Engineer: The target is deoxyuridine 5'-triphosphate nucleotidohydrolase from Haloarcula: MFKSGQFVASKLDGLRETQVQPNGVDLTLGAVYEQVEPGRIERGGKTIGEREECVAEDGVYHIDPGGYVVEYADRVVIPEGHVGFLYPRSSLLRNSCMLDTAVWDAGYEGRGEGLLEVHHPIELETGARIAQLVLAEAAHEGTYEGSYQHENLD

The starting design is a 68-residue minibinder: PDWVAIFRAMNLDELEAAVRAFVAAGNKDPDEYKAFKRALRKAYHKTDDPEDKKIIESLFRMLWEHAR

The predicted pose of the binder on its target:
């Protein structure tokens, strides 16, 4: 069962009122990165290619078409008994951008990251609402023990 | 020409002048454009001077607007 936005909001801290939506919580843009070195995915390991933050002017990124990694500004906690999904806000889709995400496992905590596909130039302001987090009740065996636990928390 | 190597060798004053000349000429070469962005980003993350950061930010905006 997918949970209400109030339920999702109750599991997170520091949200603005405008981030709470009927079916989830809007996450905000923290930073935008470009890959500058290749990565490698192996049967028993991975290397994330080196990346550099894009340059913003007065908190506004001026973005060319391409692929980018975004870091959300919000700390996310996926409670036990739930799985998280993140979808782009429709304003990104309407501006020829897609925001792709992996599954967010129960027990994950961090400021997560996602793939931003830009197919037409766009300006993105730091702190703008770009995605919506939804939670569903789901069975799981164990909790998140991945490499990204507590990522980007400082 | 190897624009990446050329622009990497420039200091910020030289980069600013080169970016302004590129824009003033109406130059739209995609290889030069990408090389400018790379050089400015490297300079941005290398400096701790807030005034230099503001200059670089404005040059990024200028390049982006020019390419549109």

How does it sit?

Analyst: Every structure and binding outcome here is a prediction from modelled complexes, not a measurement. The binder lays its third and fourth helices across an acidic patch of strands and loops. On the third, Tyr33 and Lys37 meet the target's Asp64, while Arg41 and Lys42 pair with its Glu52. The binder's Tyr44 and Phe60 cover the target's Val55, and on the fourth helix Trp64 lies against the target's His62, Ile63 and Pro121.

Engineer: What happens if the binder takes Lys37 to Met and Arg41 to Val?

Analyst: The mutant is predicted to bind far worse, with no reliable placement. Lys37 forms a salt bridge with the target's Asp64, and Arg41 with its Glu34 and Glu52. Hydrophobic replacements cannot pair with those acids, which probably explains the loss.

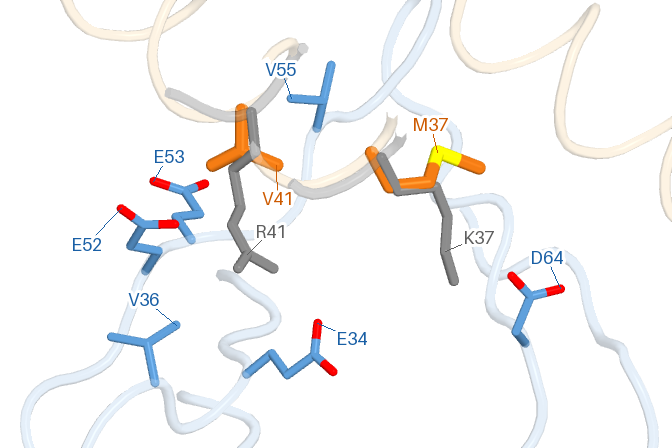
Lys37 to Met and Arg41 to Val near the target's Glu34, Glu52 and Asp64, with old side chains gray, new ones orange and target residues blue. Throughout, dashed lines are the polar contacts of just the one model drawn; only those that persist from model to model count as bonds in the text.

Engineer: And Tyr33 to Met with Ser58 to Met?

Analyst: That is predicted to destabilize the complex severely. Tyr33 rests against the target's Asp64 and hydrogen bonds to it, whereas methionine makes no lasting contact. Position 58 only grazes the target either way, so I suspect the missing tyrosine.

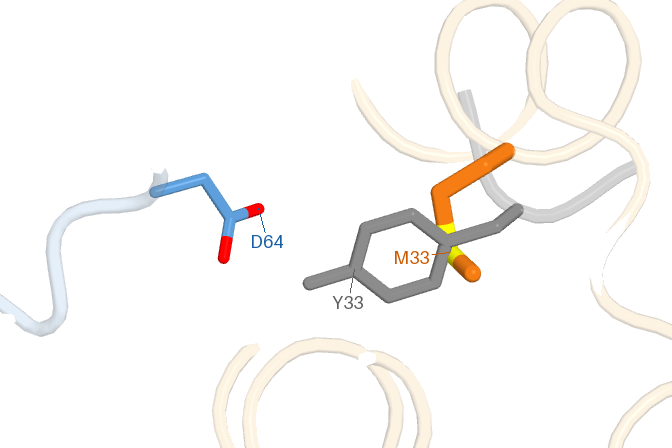
Tyr33 to Met beside the target's Asp64.

Engineer: How about Arg41 to Asn and Trp64 to His?

Analyst: They are predicted to impair binding. Asn41 trades salt bridges for hydrogen bonds to the target's Glu52 and nearby backbone. The smaller His64 still reaches the target's His62 but loses its Ile63 and Pro121. The binder shifts, perhaps for want of tryptophan's broad ring.

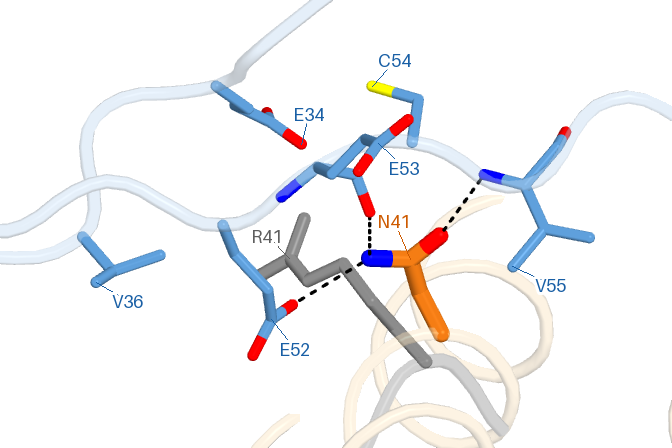
Arg41 to Asn near the target's Glu52, Glu53 and Val55.

Engineer: What about Lys37 to His with Phe60 to Leu?

Analyst: This mutant is predicted to bind much worse. Leu60 still touches the target's Val55, but His37 only brushes its Asp64. Shorter and mostly uncharged, histidine seems a poor substitute in that salt bridge.

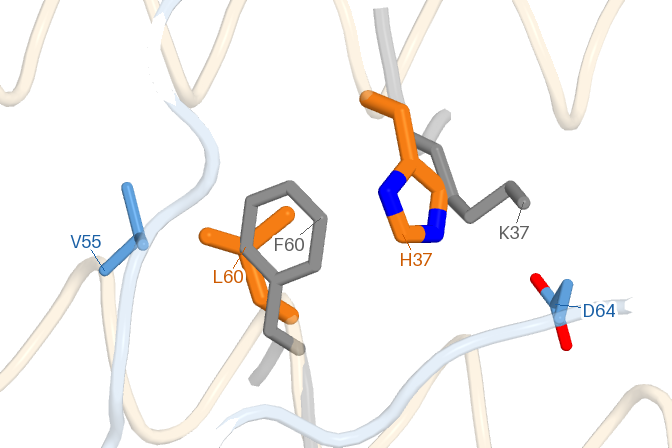
Lys37 to His and Phe60 to Leu with the target's Asp64 and Val55.

Engineer: Suppose we take Arg41 to Gln and Ser58 to Arg.

Analyst: The pair is predicted to improve binding and becomes the working design. Gln41 gives up the salt bridges but hydrogen bonds to the target's Glu52 and stays against Val55. Arg58 hardly reaches the target, though its charge may suit the acidic surface. The binder's Glu57 also no longer sits near the target's like-charged Asp58. Neither mutation can take sole credit.

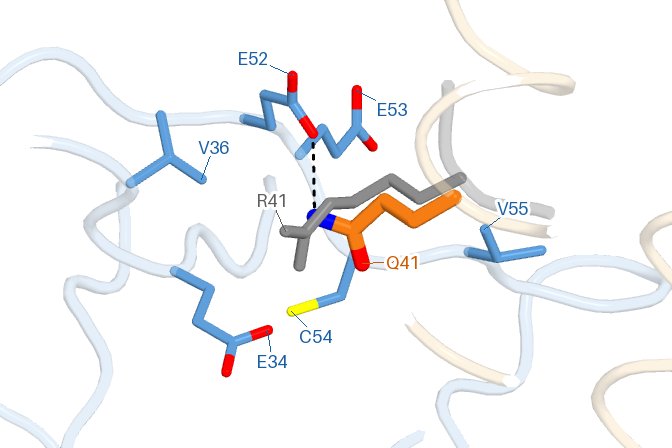
Arg41 to Gln near the target's Glu34, Glu52 and Val55.

Engineer: From there, what do Tyr33 to Ala and Gln41 to Ile do?

Analyst: They are predicted to destabilize the complex greatly, leaving its arrangement uncertain. Neither new side chain can hydrogen bond, so the links to the target's Asp64 and Glu52 are presumably lost together.

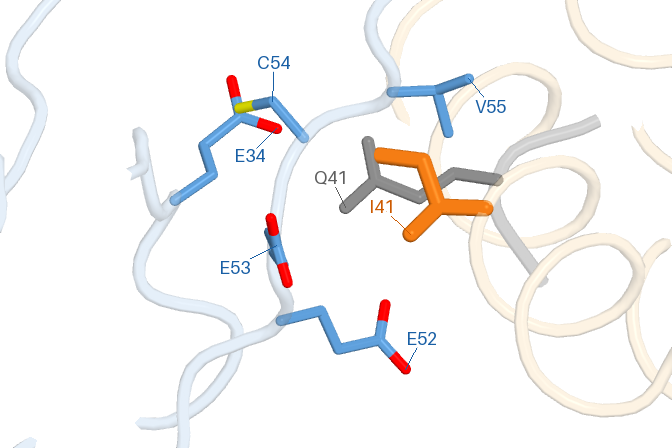
Gln41 to Ile near the target's Glu52 and Val55.

Engineer: And Phe60 to Asn with Arg68 to Glu?

Analyst: That mutant is predicted to bind worse. Asn60 still meets the target's Val55, but a small polar amide probably covers it less well. At the binder's tip, Glu68 loses arginine's contact with the target's Pro121 and brings negative charge toward an acidic surface.

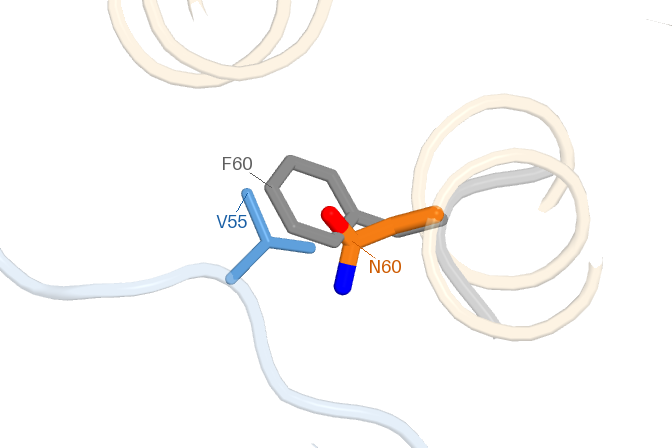
Phe60 to Asn beside the target's Val55.

Engineer: How do Arg58 to Met and Arg61 to Ile fare?

Analyst: Together they are predicted to impair binding. Ile61 stays against the target's Glu57 and His62 but cannot form the salt bridge to that glutamate, and Met58 makes no stable contact. The binder's Trp64 also loses its hydrogen bonds. Removing positive charge here is a plausible cause.

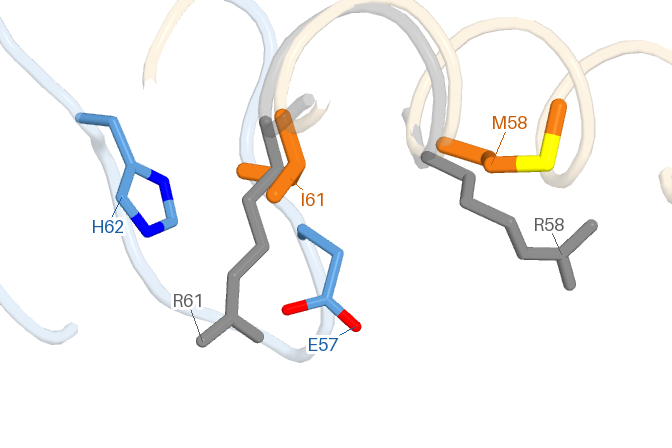
Arg58 to Met and Arg61 to Ile near the target's Glu57 and His62.

Engineer: What about Tyr33 to Phe and Phe60 to Leu?

Analyst: These are predicted to destabilize the complex. Phe33 still leans on the target's Asp64 but lacks the hydrogen-bonding hydroxyl, and the binder's Trp64 loses its bond to that aspartate too. Leu60 keeps contact with the target's Val55, though its smaller surface may share the blame.

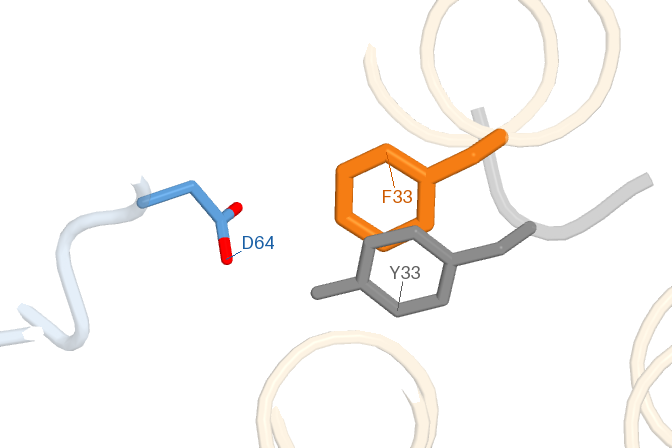
Tyr33 to Phe beside the target's Asp64.

Engineer: And Lys37 to Asn with Trp64 to Lys?

Analyst: The mutant is predicted to bind far worse and finds no dependable position. Asparagine cannot keep the salt bridge to the target's Asp64. Lysine probably cannot replace the flat ring that spreads over the target's His62, Ile63 and Pro121 and hydrogen bonds to Ile63's backbone.

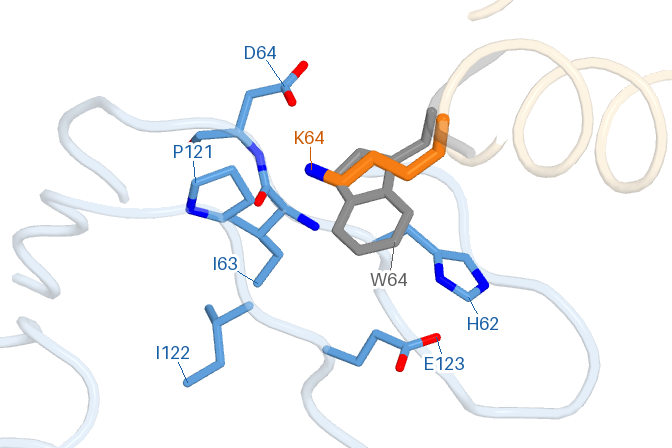
Trp64 to Lys, laid onto the earlier pose, near the target's His62, Ile63 and Pro121.

Engineer: What if the binder's Lys37 goes to Glu and its Glu57 to Arg?

Analyst: That is predicted to impair binding severely, with no trustworthy model of the complex. Glu37 would likely repel the target's Asp64. Arg57 might seem suited to the acids nearby, but it replaces a residue nestled against the target's Val55 and Ala56, and its own effect is unresolved.

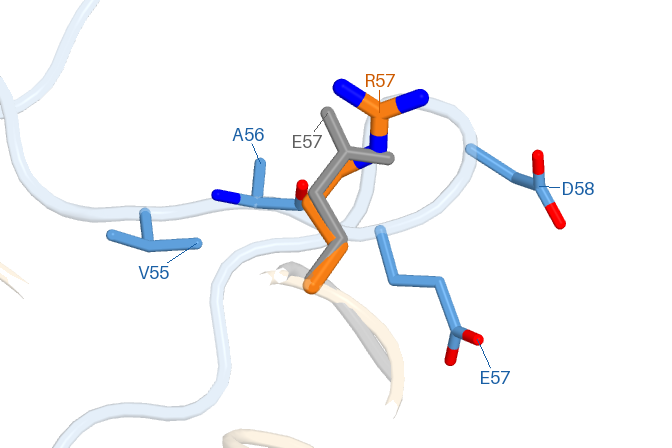
The binder's Glu57 to Arg, laid onto the earlier pose, near target residues Val55 to Asp58.

Engineer: How about Arg58 to Met and Phe60 to Asp?

Analyst: This combination is predicted to bind worse. Asp60 puts a charge against the target's hydrophobic Val55, probably a poor match, and Met58 loses arginine's glancing contact. The salt bridge from the binder's Lys37 to the target's Asp64 also disappears.

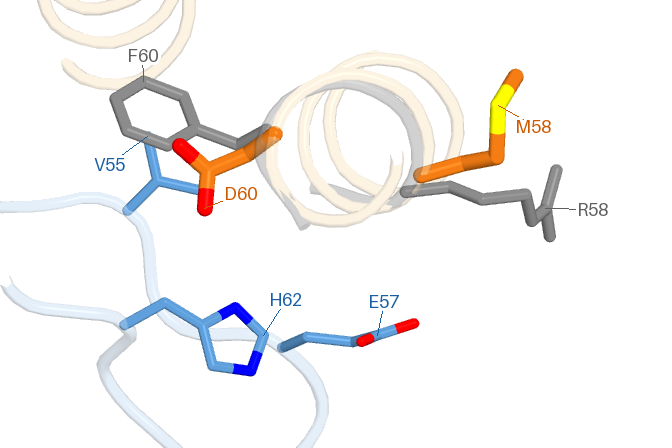
Arg58 to Met and Phe60 to Asp near the target's Val55, Glu57 and His62.

Engineer: And Val23 to Ile with Phe60 to Tyr?

Analyst: They are predicted to stabilize the complex, and both enter the working design. Tyr60 keeps an aromatic ring on the target's Val55, while position 23, on the second helix, stays off the interface. The contacts do not explain the gain, and either mutation could be responsible.

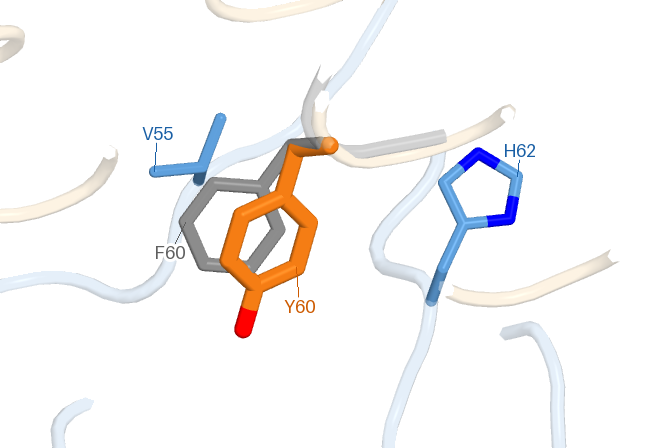
Phe60 to Tyr near the target's Val55 and His62.

Engineer: What do Lys42 to Arg and Arg68 to Gln do?

Analyst: The mutant is predicted to bind about equally well, so the working design stands. Arg42 loses the salt bridge to the target's Glu52. Gln68 touches the target's Pro121, which Arg68 no longer reliably reaches. The effects may be small or may cancel.

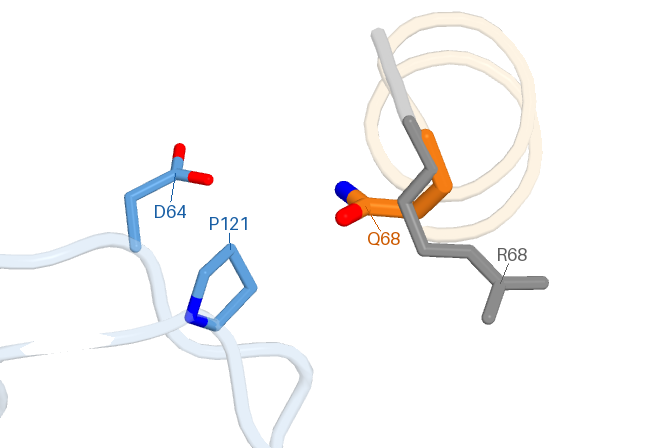
Arg68 to Gln near the target's Asp64 and Pro121.

Engineer: And Gln41 to Lys with Lys42 to Trp?

Analyst: Binding is predicted to stay much the same. Lys41 forms salt bridges with the target's Glu34 and Glu52, while Trp42 makes no persistent contact. The charge effectively moves one position along, which may compensate.

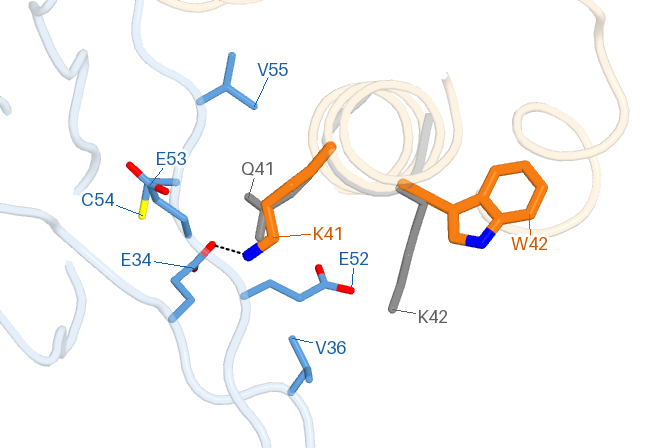
Gln41 to Lys and Lys42 to Trp near the target's Glu34, Glu52 and Val55.

Engineer: What about Gln41 to Met and Arg58 to Phe?

Analyst: These are predicted to leave stability essentially unchanged and are not kept. Met41 loses the hydrogen bond but lies along the target's Glu52 and Val55, and Phe58 only skims the target's Glu57. A long, flexible side chain seems sufficient at 41, even without polarity.

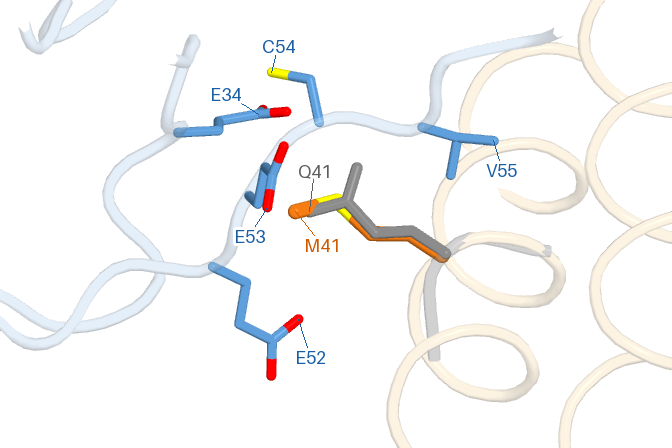
Gln41 to Met near the target's Glu52 and Val55.

Engineer: Suppose the binder takes His45 to Phe and Glu57 to Gly.

Analyst: That is predicted to impair binding. Phe45 touches the target's Glu53 and Cys54 but cannot make histidine's hydrogen bond to the Glu53 backbone. Gly57 gives up most contact with the target's Val55 loop and may also loosen the helix.

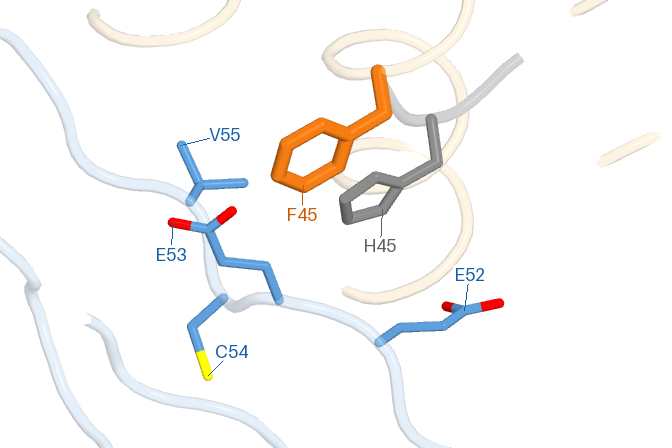
His45 to Phe near target residues Glu52 to Val55.

Engineer: And the binder's Glu57 to Ile with Arg61 to His?

Analyst: The mutant is predicted to bind much worse. Ile57 loses the target's Val55 and Ala56. His61 has only a hydrogen bond in place of the salt bridge to the target's Glu57, and leaves His62. With Trp64's hydrogen bonds gone too, the fourth helix appears poorly seated.

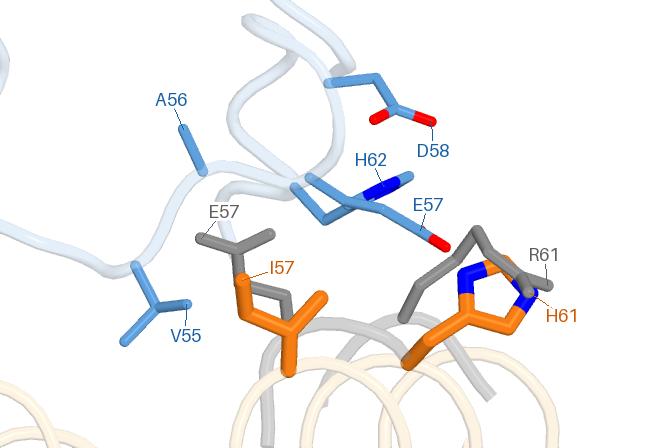
The binder's Glu57 to Ile and Arg61 to His near the target's Val55, Glu57 and His62.

Engineer: How about the binder's Glu57 to Asp and Arg58 to Met?

Analyst: They are predicted to destabilize the complex greatly, and its geometry becomes uncertain. Aspartate keeps the charge but may be too short to lie along the target's Val55 and Ala56. Arg58 has only marginal contact, though Met58 appears solely in mutants that fare worse, so it may contribute.

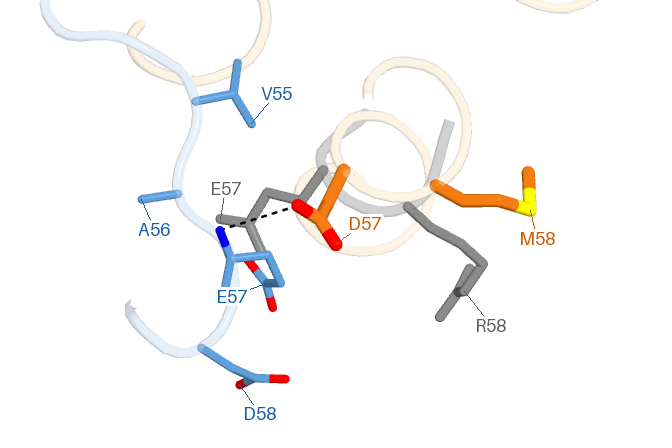
The binder's Glu57 to Asp and Arg58 to Met near target residues Val55 to Asp58.

Engineer: Which design comes out best overall?

Analyst: The one carrying Val23 to Ile, Arg41 to Gln, Ser58 to Arg and Phe60 to Tyr. It is predicted to bind better than the start, with a confidently modelled interface: PDWVAIFRAMNLDELEAAVRAFIAAGNKDPDEYKAFKRALQKAYHKTDDPEDKKIIERLYRMLWEHAR

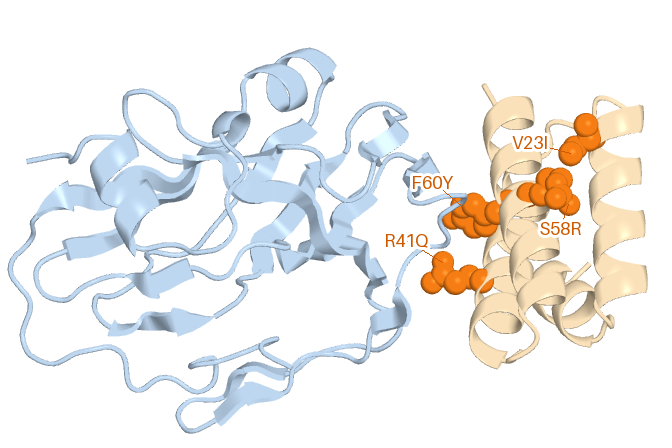
The whole final complex, target pale blue and binder pale orange, with side chains that differ from the start as orange spheres.

Engineer: So what does this target want from a binder?

Analyst: The mutations all come in pairs, so single-position preferences are inferences. The predictions favor Tyr33 and Lys37 at the target's Asp64, His45 at its Glu53 backbone, Arg61 at its Glu57, and Trp64 across its His62, Ile63 and Pro121. Around the target's Val55, they favor an aromatic ring at binder position 60, with Tyr44 and Glu57 retained. Binder position 41 suits long side chains such as glutamine, lysine or methionine, while 42 and 68 appear more forgiving. The predictions argue against removing the partners of the target's Asp64, putting valine or isoleucine at 41, shrinking 57, 60 or 64, and neutralizing 61.